Editing an antibody Fv against the toxin RelE

The target is the addiction module toxin RelE from Spirochaetota: MPTFEKQWKEANLSDDDLKDLEVFLCEHPEAGDLIQGTGGLRKLRWSIPGKGKSGGIRTLYVDFAAYEQIHMITCFRKANKESLSKAEKQSIKSLIDQIKDNLRKKRSSK

The starting heavy and light variable domains are: VH: QVQLQQWGAGLLKPSETLSLTCGVYGEFSSRSYWSWVRQPPGKRLEWIGEISYDGTTYYHPSLKSRVTISLDMSKNQFSLNLTSVTAADTAVYFCARQVNHGQPLFDPWGQGTLVTVSS VL: DIQMTQSPSFVSASVGDRVTITCRASQGIAYELAWYQQKPGKAPKLVIYAAKYLHSGVPSRFSGSGSGTEFTLTISSLQPEDFATYYCQHNYDDVSFGQGTKLEIK

Folding the sequences together gives this model.
């Protein structure tokens, strides 16, 4: 699974573009649609600069509200990928469960 | 905080070239698109076109043959030229910053310039 | 091209009224719809972005909803300063605005 940072750079998007998305998600963590079978993954269409011919970029993230953290999981252009496969959903669910367990353990140790 | 202020001649004869300039005051983002929008009297807003910080332009197809938008990074200004004007080009012209705020949208806007094309 | 149609074109209402304005897109535009307020002789001001979120400094009596092709702007208790023309706008494939809804005091 490519990292969010790698995919963002491959879409020719800057750190400043990412800042805009981060600000929006911090203000509206529920904006993305929940993806079934992933344990909390959300998908948000994010418009790419340049009008009339742009395909949106799909950004995938999880809001761990109890821990006040948003984790950016991956992103892709619609032209390159329509949806997640069953195997990809299972892989992402495992990752999300692991992150959640790590956050729970961190809080308990304090 | 960004503010836009625009200027240029407001009275034209048919066949002349409309020329307006918009000054950008405050933080000048390299990620913004700089746009022109017009509003004929009593009618809806009509997007004209925009220019990105790298000089790439996008124009409304109906105006593409007559419109030029230019960016001067050294002065933090962008401009609109619309050639061969007619009475149909009479409108209030606004400059605006286009930003991503959940979607591409316009904020802020310049104060507007009424351009009248006489008969 | 995506056409934006607002209804009604005109609303006459009193201070304190609840007002709902509708915007319809000819094709789906997901959540990518903004609402602007424009007073005579002034530039438009952003009210709602991404269909439902309030722009900074806009009173909480304004709200937006909708997705796909149908969107609404609601003012829950009309104030004197709310009398203006309201425009919806999308940026999905091209840039276009609705024809506007003029809100006047009764």
């Amino acid at each position: 699974m490519p990292t969010f940072e790698k995919q963002w750079k491959e879409a020719n998007l800057s750190d400043d573009d990412l800042k805009d998305l981060e600000v929006f998600l911090c203000e509206h963590p529920e904006a993305g649609d929940l993806i079934q079978g992933t344990g909390g993954l959300r998908k948000l269409r994010w418009s790419i600069p340049g009008k009339g011919k742009s395909g949106g970029i799909r950004t995938l993230y999880v809001d761990f509200a109890a821990y006040e953290q948003i984790h950016m999981i991956t992103c892709f252009r619609k032209a390159n990928k329509e949806s997640l496969s069953k195997a990809e959903k299972q892989s992402i669910k495992s990752l999300i469960d692991q992150i959640k367990d790590n956050l729970r353990k961190k809080r308990s140790s304090k | 905080q960004v503010q836009l202020q625009q200027w240029g001649a407001g009275l034209l004869k048919p066949s002349e070239t409309l020329s307006l300039t918009c000054g950008v005051y405050g933080e000048f983002s390299s990620r913004s698109y700089w746009s022109w929008v017009r509003q004929p009297p009593g009618k809806r807003l009509e997007w004209i076109g925009e220019i990105s910080y790298d000089g790439t332009t996008y124009y409304h197809p109906s105006l593409k043959s007559r419109v030029t938008i230019s960016l001067d990074m050294s002065k933090n200004q962008f401009s609109l030229n619309l050639t061969s004007v007619t009475a149909a080009d009479t409108a209030v012209y606004f400059c605006a910053r286009q930003v991503n705020h959940g979607q591409p949208l316009f904020d802020p806007w310049g104060q507007g310039t009424l351009v009248t094309v006489s008969s | 091209d995506i056409q934006m149609t607002q209804s009604p074109s005109f609303v006459s209402a009193s201070v304190g009224d609840r007002v709902t304005i509708t915007c319809r897109a000819s094709q789906g535009i997901a959540y990518e719809l903004a609402w602007y307020q424009q007073k005579p002789g002034k530039a438009p001001k952003l009210v709602i972005y991404a269909a439902k979120y309030l722009h900074s400094g806009v009173p909480s009596r304004f709200s937006g909803s909708g997705s796909g092709t149908e969107f609404t702007l609601t003012i829950s208790s009309l104030q004197p300063e709310d009398f203006a023309t309201y425009y919806c706008q999308h940026n999905y494939d091209d840039v276009s605005f609705g024809q506007g809804t003029k809100l006047e005091i009764k």

Numbering runs sequentially along each chain. The site covers a helical stretch of the target (D16 to E27), the loop after it (H28 to A31), a strand (L44 to W46) and the following loop (S47 to K53). Light Y49, A50 and Y53 gather around target F24, light Y31 and E32 meet the strand, and the heavy chain reaches target D16, W46, S47, P49 and G50. All structures and binding effects here are computed predictions, so they may be mistaken.

The first mutant combines heavy R31N, heavy G102I and light N91Y, and it is far inferior to the start by the score. Heavy R31 originally rests against target D16, heavy G102 grazes F24 and W46, and light N91 grazes K51. The mutant has no reliable pose. Two larger side chains may crowd the interface, but the three edits cannot be separated.

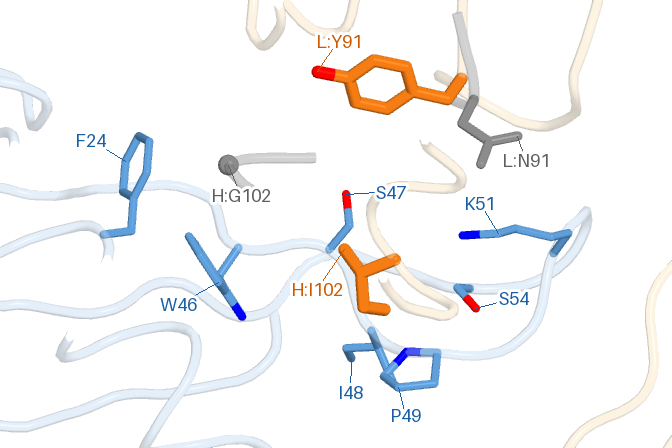
Heavy G102I and light N91Y near target F24, W46 and K51, with old side chains gray, new ones orange and target residues blue. These views use one predicted model apiece and draw its polar contacts as dashes; the description keeps to bonds found in a majority of the models.

Heavy Y33Q, heavy P104L and light Y49F together also score as inferior. The original residues lie against target P49, S47 and F24 respectively, and light Y49 hydrogen bonds to target H28. Phenylalanine cannot make that bond, and glutamine offers proline no aromatic face. Either could matter, though the model cannot place this mutant with confidence.

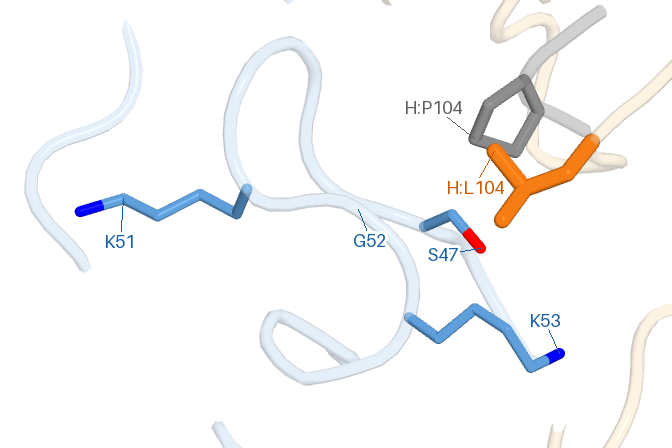
Heavy P104L with target S47, K51, G52 and K53.

Heavy D54S is superior by the score and becomes the best design so far. Neither side chain at this CDR-H2 position touches the target consistently, so the contacts do not explain the gain.

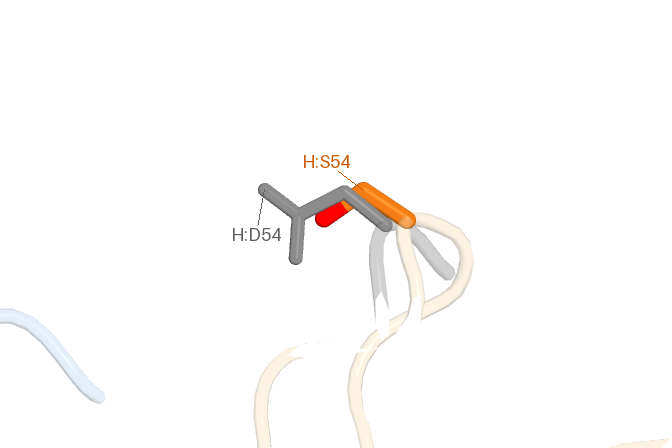
Heavy D54S, with no target residue close enough to draw.

Pairing heavy Y58N with light E32A gives a far inferior score. Heavy Y58 lies against target G50 and hydrogen bonds to its backbone, whereas asparagine only brushes it. Light E32 forms a salt bridge with target R45 and a hydrogen bond with S47, and alanine makes neither. Heavy H101 also loses a hydrogen bond to target E27. Removing the carboxylate that links the strand and loop is a plausible cause.

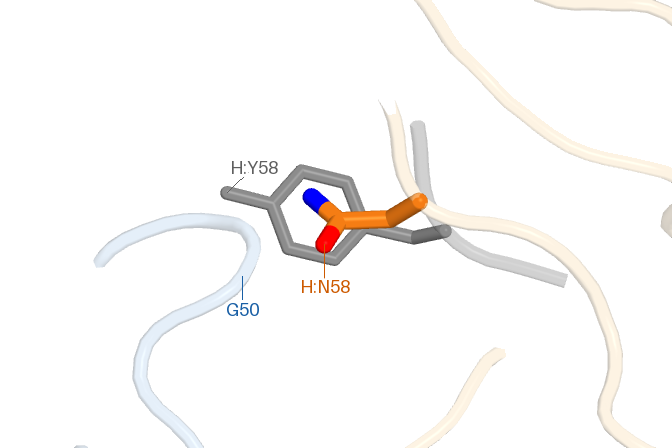
Heavy Y58N beside target G50.

With heavy Q98V and light Y92K, the mutant is superior by the score, and both edits are kept. Heavy Q98 hardly reaches target P49, while valine settles against it, a good nonpolar match for a proline ring. Light 92 gives up its packing and hydrogen bond with target R45 and lies along K53 instead. Three heavy contacts also go: S30 with target D16, N100 with P49, and H101 with E27. The valine may outweigh these losses, but it is not tested alone.

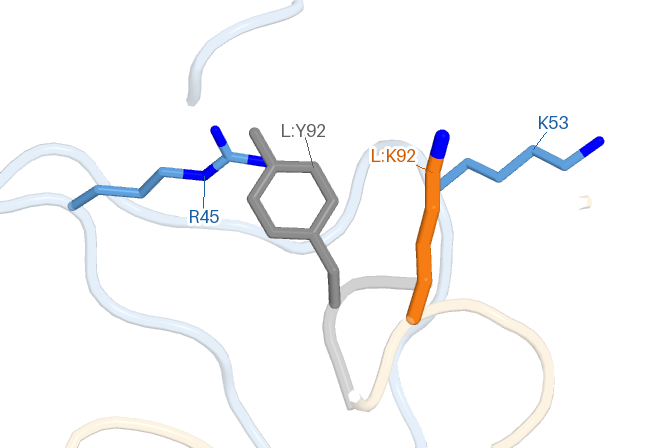
Light Y92K with target R45 and K53.

The combination of heavy Y58F, heavy N100Y and light I29P is far inferior by the score to the best design so far. No dependable pose emerges. Before the edits, heavy Y58 touches target G50, light I29 skims R45, and heavy N100 fits against D20 and W46 while hydrogen bonding to the S47 backbone. Tyrosine may be too large to replace that amide, and proline could distort CDR-L1.

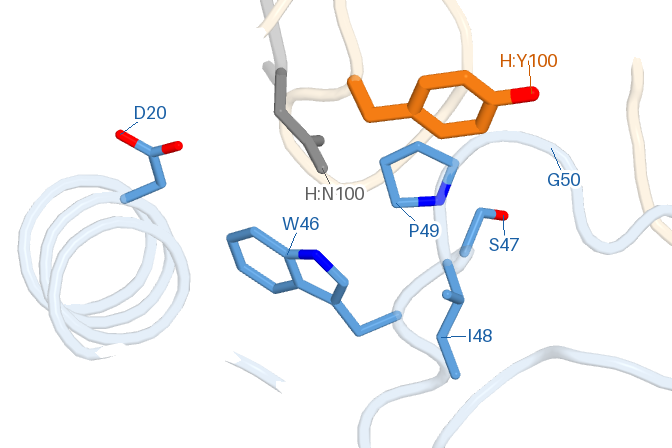
Heavy N100Y among target D20, W46 and S47.

Heavy N100I with light E32Y likewise scores as far inferior. Both original side chains hydrogen bond to target S47, and light E32 also pairs with R45. Isoleucine has no polar group and tyrosine has no negative charge, which may be why the mutant finds no settled position.

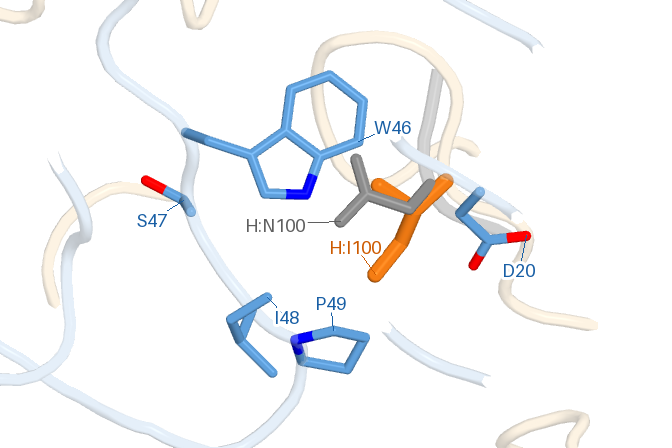
Heavy N100I near target D20, W46 and S47.

A mutant carrying heavy H101K, light D93S and light V95Y is superior by the score, so all three edits go forward. Heavy 101 only grazes target F24 either way, and light 95 has no lasting contact. Light D93 touches target G52 and K53 and hydrogen bonds to the K53 backbone, while serine merely brushes G52. The contacts shrink, so they do not account for this result.

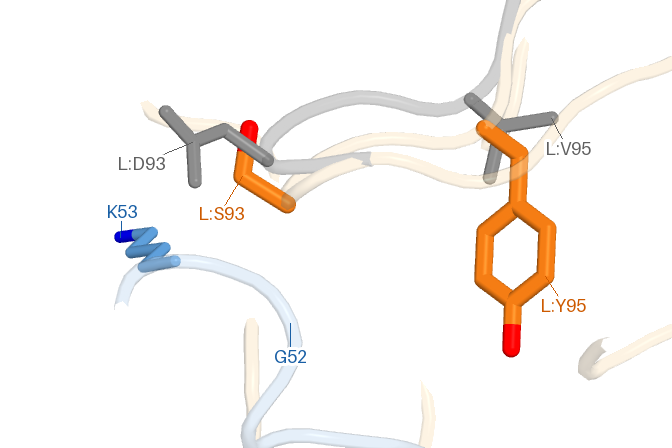
Light D93S and V95Y with target G52 and K53.

Light I29Y plus light Y53N ranks as far inferior by the score. Light I29 is only just in reach of target R45, but light Y53 lays its ring against F24 and H28 and hydrogen bonds to E30. Asparagine is probably too short to do both jobs, although the added bulk at light 29 could also hurt. The mutant's pose is uncertain.

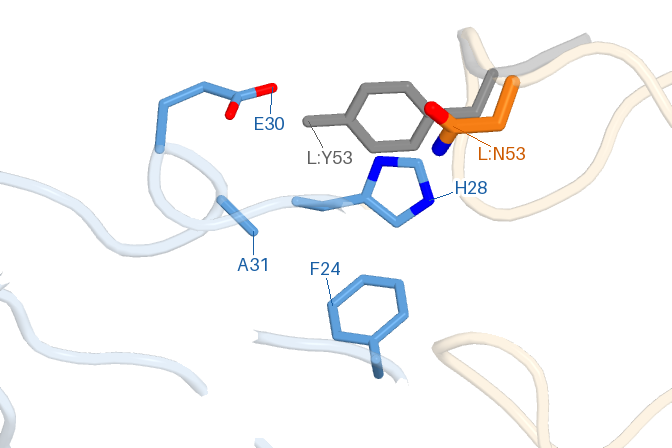
Light Y53N with target F24, H28, E30 and A31.

Heavy Y58R with light I29V leaves the score essentially unchanged, and neither edit is adopted. Arginine has less contact with target G50 than tyrosine does, and valine skims R45 just as isoleucine does. Light K92 now sits near the like charge of target R45. The tie suggests that the ring at heavy 58 is replaceable.

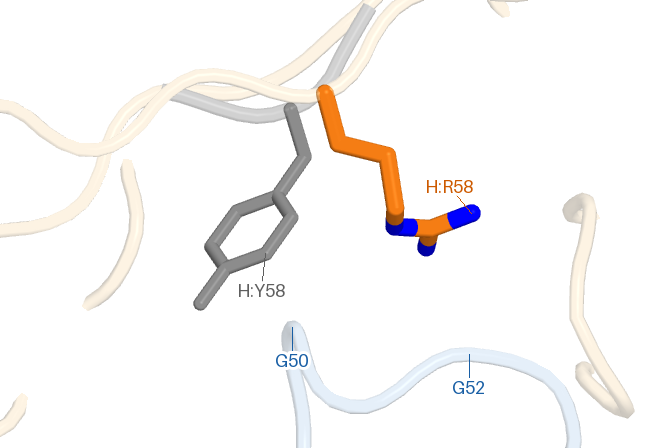
Heavy Y58R near target G50 and G52.

On its own, heavy G102D is far inferior by the score. This CDR-H3 glycine sits just within reach of target F24 and W46, and with aspartate there the complex cannot be modelled reliably. Glycine may be all that fits beside those rings, or the loop may need its backbone freedom. Either reading also fits the earlier isoleucine mutant.

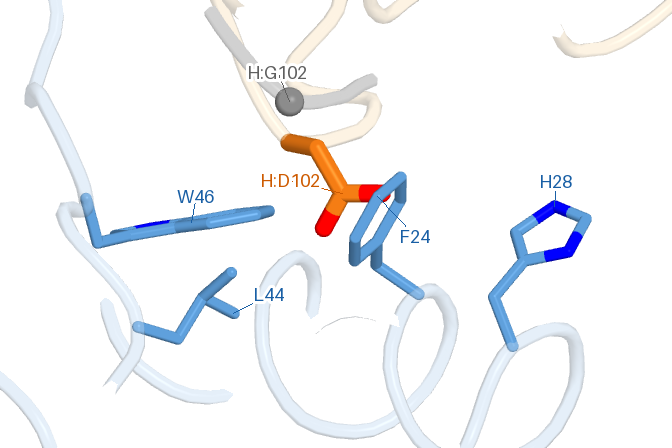
Heavy G102D near target F24, H28, L44 and W46.

Heavy N100I, this time with heavy Q103V, again scores as far inferior and yields no trustworthy pose. Heavy Q103 has no regular contact to lose, whereas heavy N100 touches target D20 and W46 and bonds to the S47 backbone. That points toward the lost asparagine, though valine could also alter the loop.

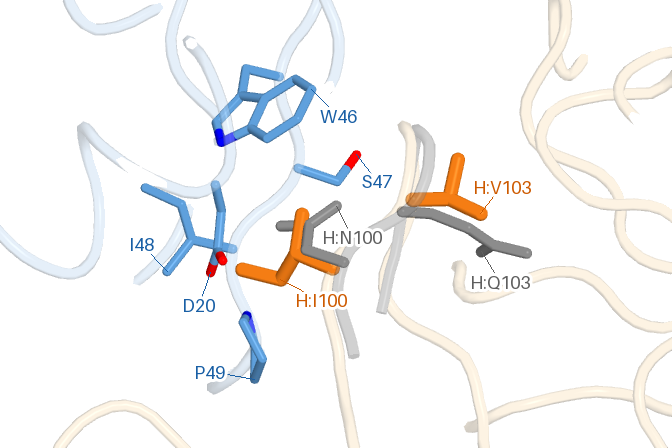
Heavy N100I and Q103V with target D20, W46 and S47.

Together, heavy E50I and heavy P104V are inferior by the score. Isoleucine cannot make heavy E50's hydrogen bond to the target G50 backbone. Valine keeps the proline's contacts with target S47 and P49 and adds I48. Elsewhere, heavy R31 trades contact with target K19 for a salt bridge to D16, light Y95 bonds to the G50 backbone, and light K92 approaches the like-charged R45. The lost glutamate bond or lost proline rigidity may outweigh the new contacts.

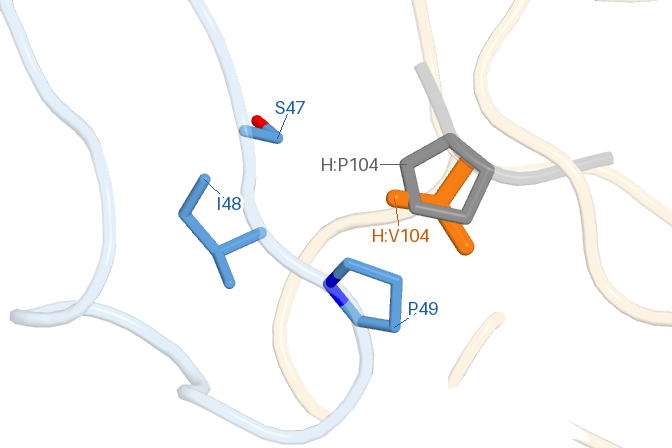
Heavy P104V against target S47, I48 and P49.

For heavy G102P, light Y31V and light Y49W, the score is far inferior. The glycine beside target F24 and W46 is replaced again. Light Y31 originally covers target L44 and R45 and bonds to the R45 backbone, while light Y49 rests on F24 and H28 and bonds to H28. With no credible pose to inspect, the glycine is the leading suspect, given the G102D result.

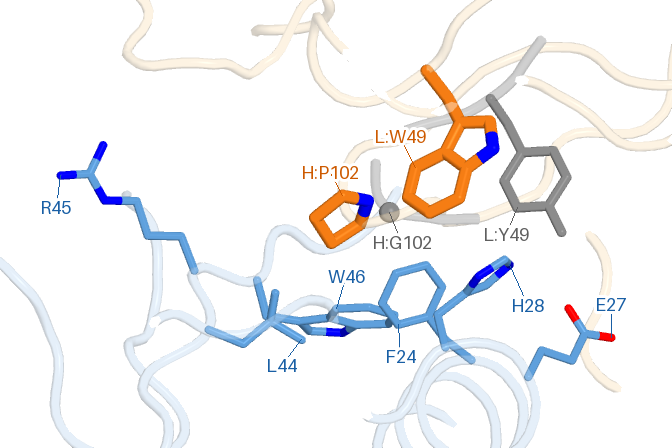
Heavy G102P and light Y49W near target F24, H28 and W46.

Heavy Y58M with light Y53S comes out far inferior by the score. Methionine only brushes target G50, K51 and G52. Serine hydrogen bonds to target H28 but loses the tyrosine's packing on F24 and H28 and its bond to E30. Since heavy 58 tolerates arginine, the missing ring at light 53 is the likelier cause.

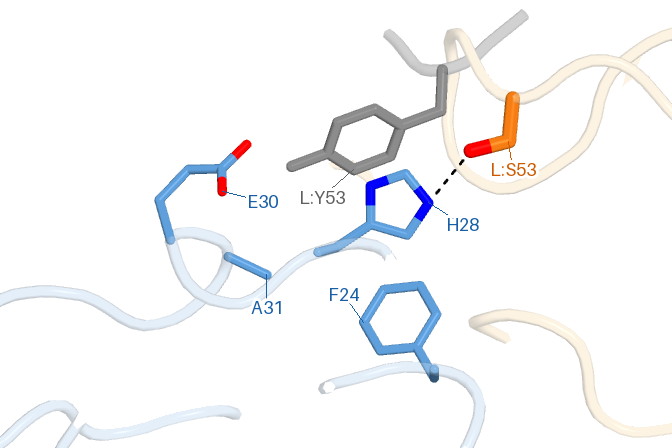
Light Y53S with target F24, H28, E30 and A31.

Heavy Q103G, light Y31I and light D94F make a mutant that is superior by the score, and all three are retained. Heavy 103 and light 94 have no consistent target contact before or after. Isoleucine stays against target L44, a natural hydrophobic partner, but drops the tyrosine's contacts with R45. Its neighbours take over: the light G28 backbone bonds to R45, light A30 lies against it, and light E32 adds a bond to the S47 backbone. A smaller residue may let CDR-L1 sit closer, though the other edits could contribute.

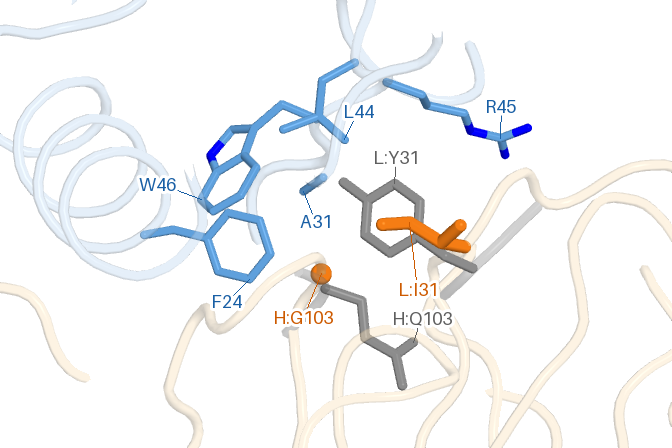
Light Y31I and heavy Q103G with target F24, L44, R45 and W46.

This mutant is the best overall, far superior to the start by the score, with a confidently predicted interface. It carries heavy D54S, Q98V, H101K and Q103G, and light Y31I, Y92K, D93S, D94F and V95Y: VH: QVQLQQWGAGLLKPSETLSLTCGVYGEFSSRSYWSWVRQPPGKRLEWIGEISYSGTTYYHPSLKSRVTISLDMSKNQFSLNLTSVTAADTAVYFCARVVNKGGPLFDPWGQGTLVTVSS VL: DIQMTQSPSFVSASVGDRVTITCRASQGIAIELAWYQQKPGKAPKLVIYAAKYLHSGVPSRFSGSGSGTEFTLTISSLQPEDFATYYCQHNKSFYSFGQGTKLEIK

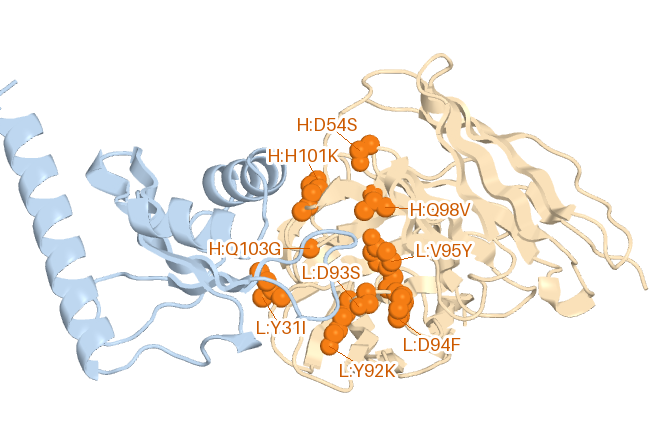
The final complex, with the target pale blue, the binder pale orange and the changed side chains as orange spheres.

The predictions favor covering target F24 and H28 with tyrosines at light 49 and 53, whose hydroxyls bond to H28 and E30. Along the strand, they favor glutamate at light 32 for target R45 and S47, with a nonpolar residue such as isoleucine at light 31 for L44. In the heavy chain, they favor N100 against target D20, W46 and the S47 backbone, and Y33, V98 and P104 around target P49. Heavy R31 supplies a positive charge for target D20. Most of these preferences are inferred from contacts and combined edits.

The clearest thing to avoid is replacing glycine at heavy 102. Mutants that replace heavy N100, light E32 or light Y53 also fare far worse every time. Heavy 58 appears more flexible, and positions without steady contact, such as heavy 54, can still improve predicted binding.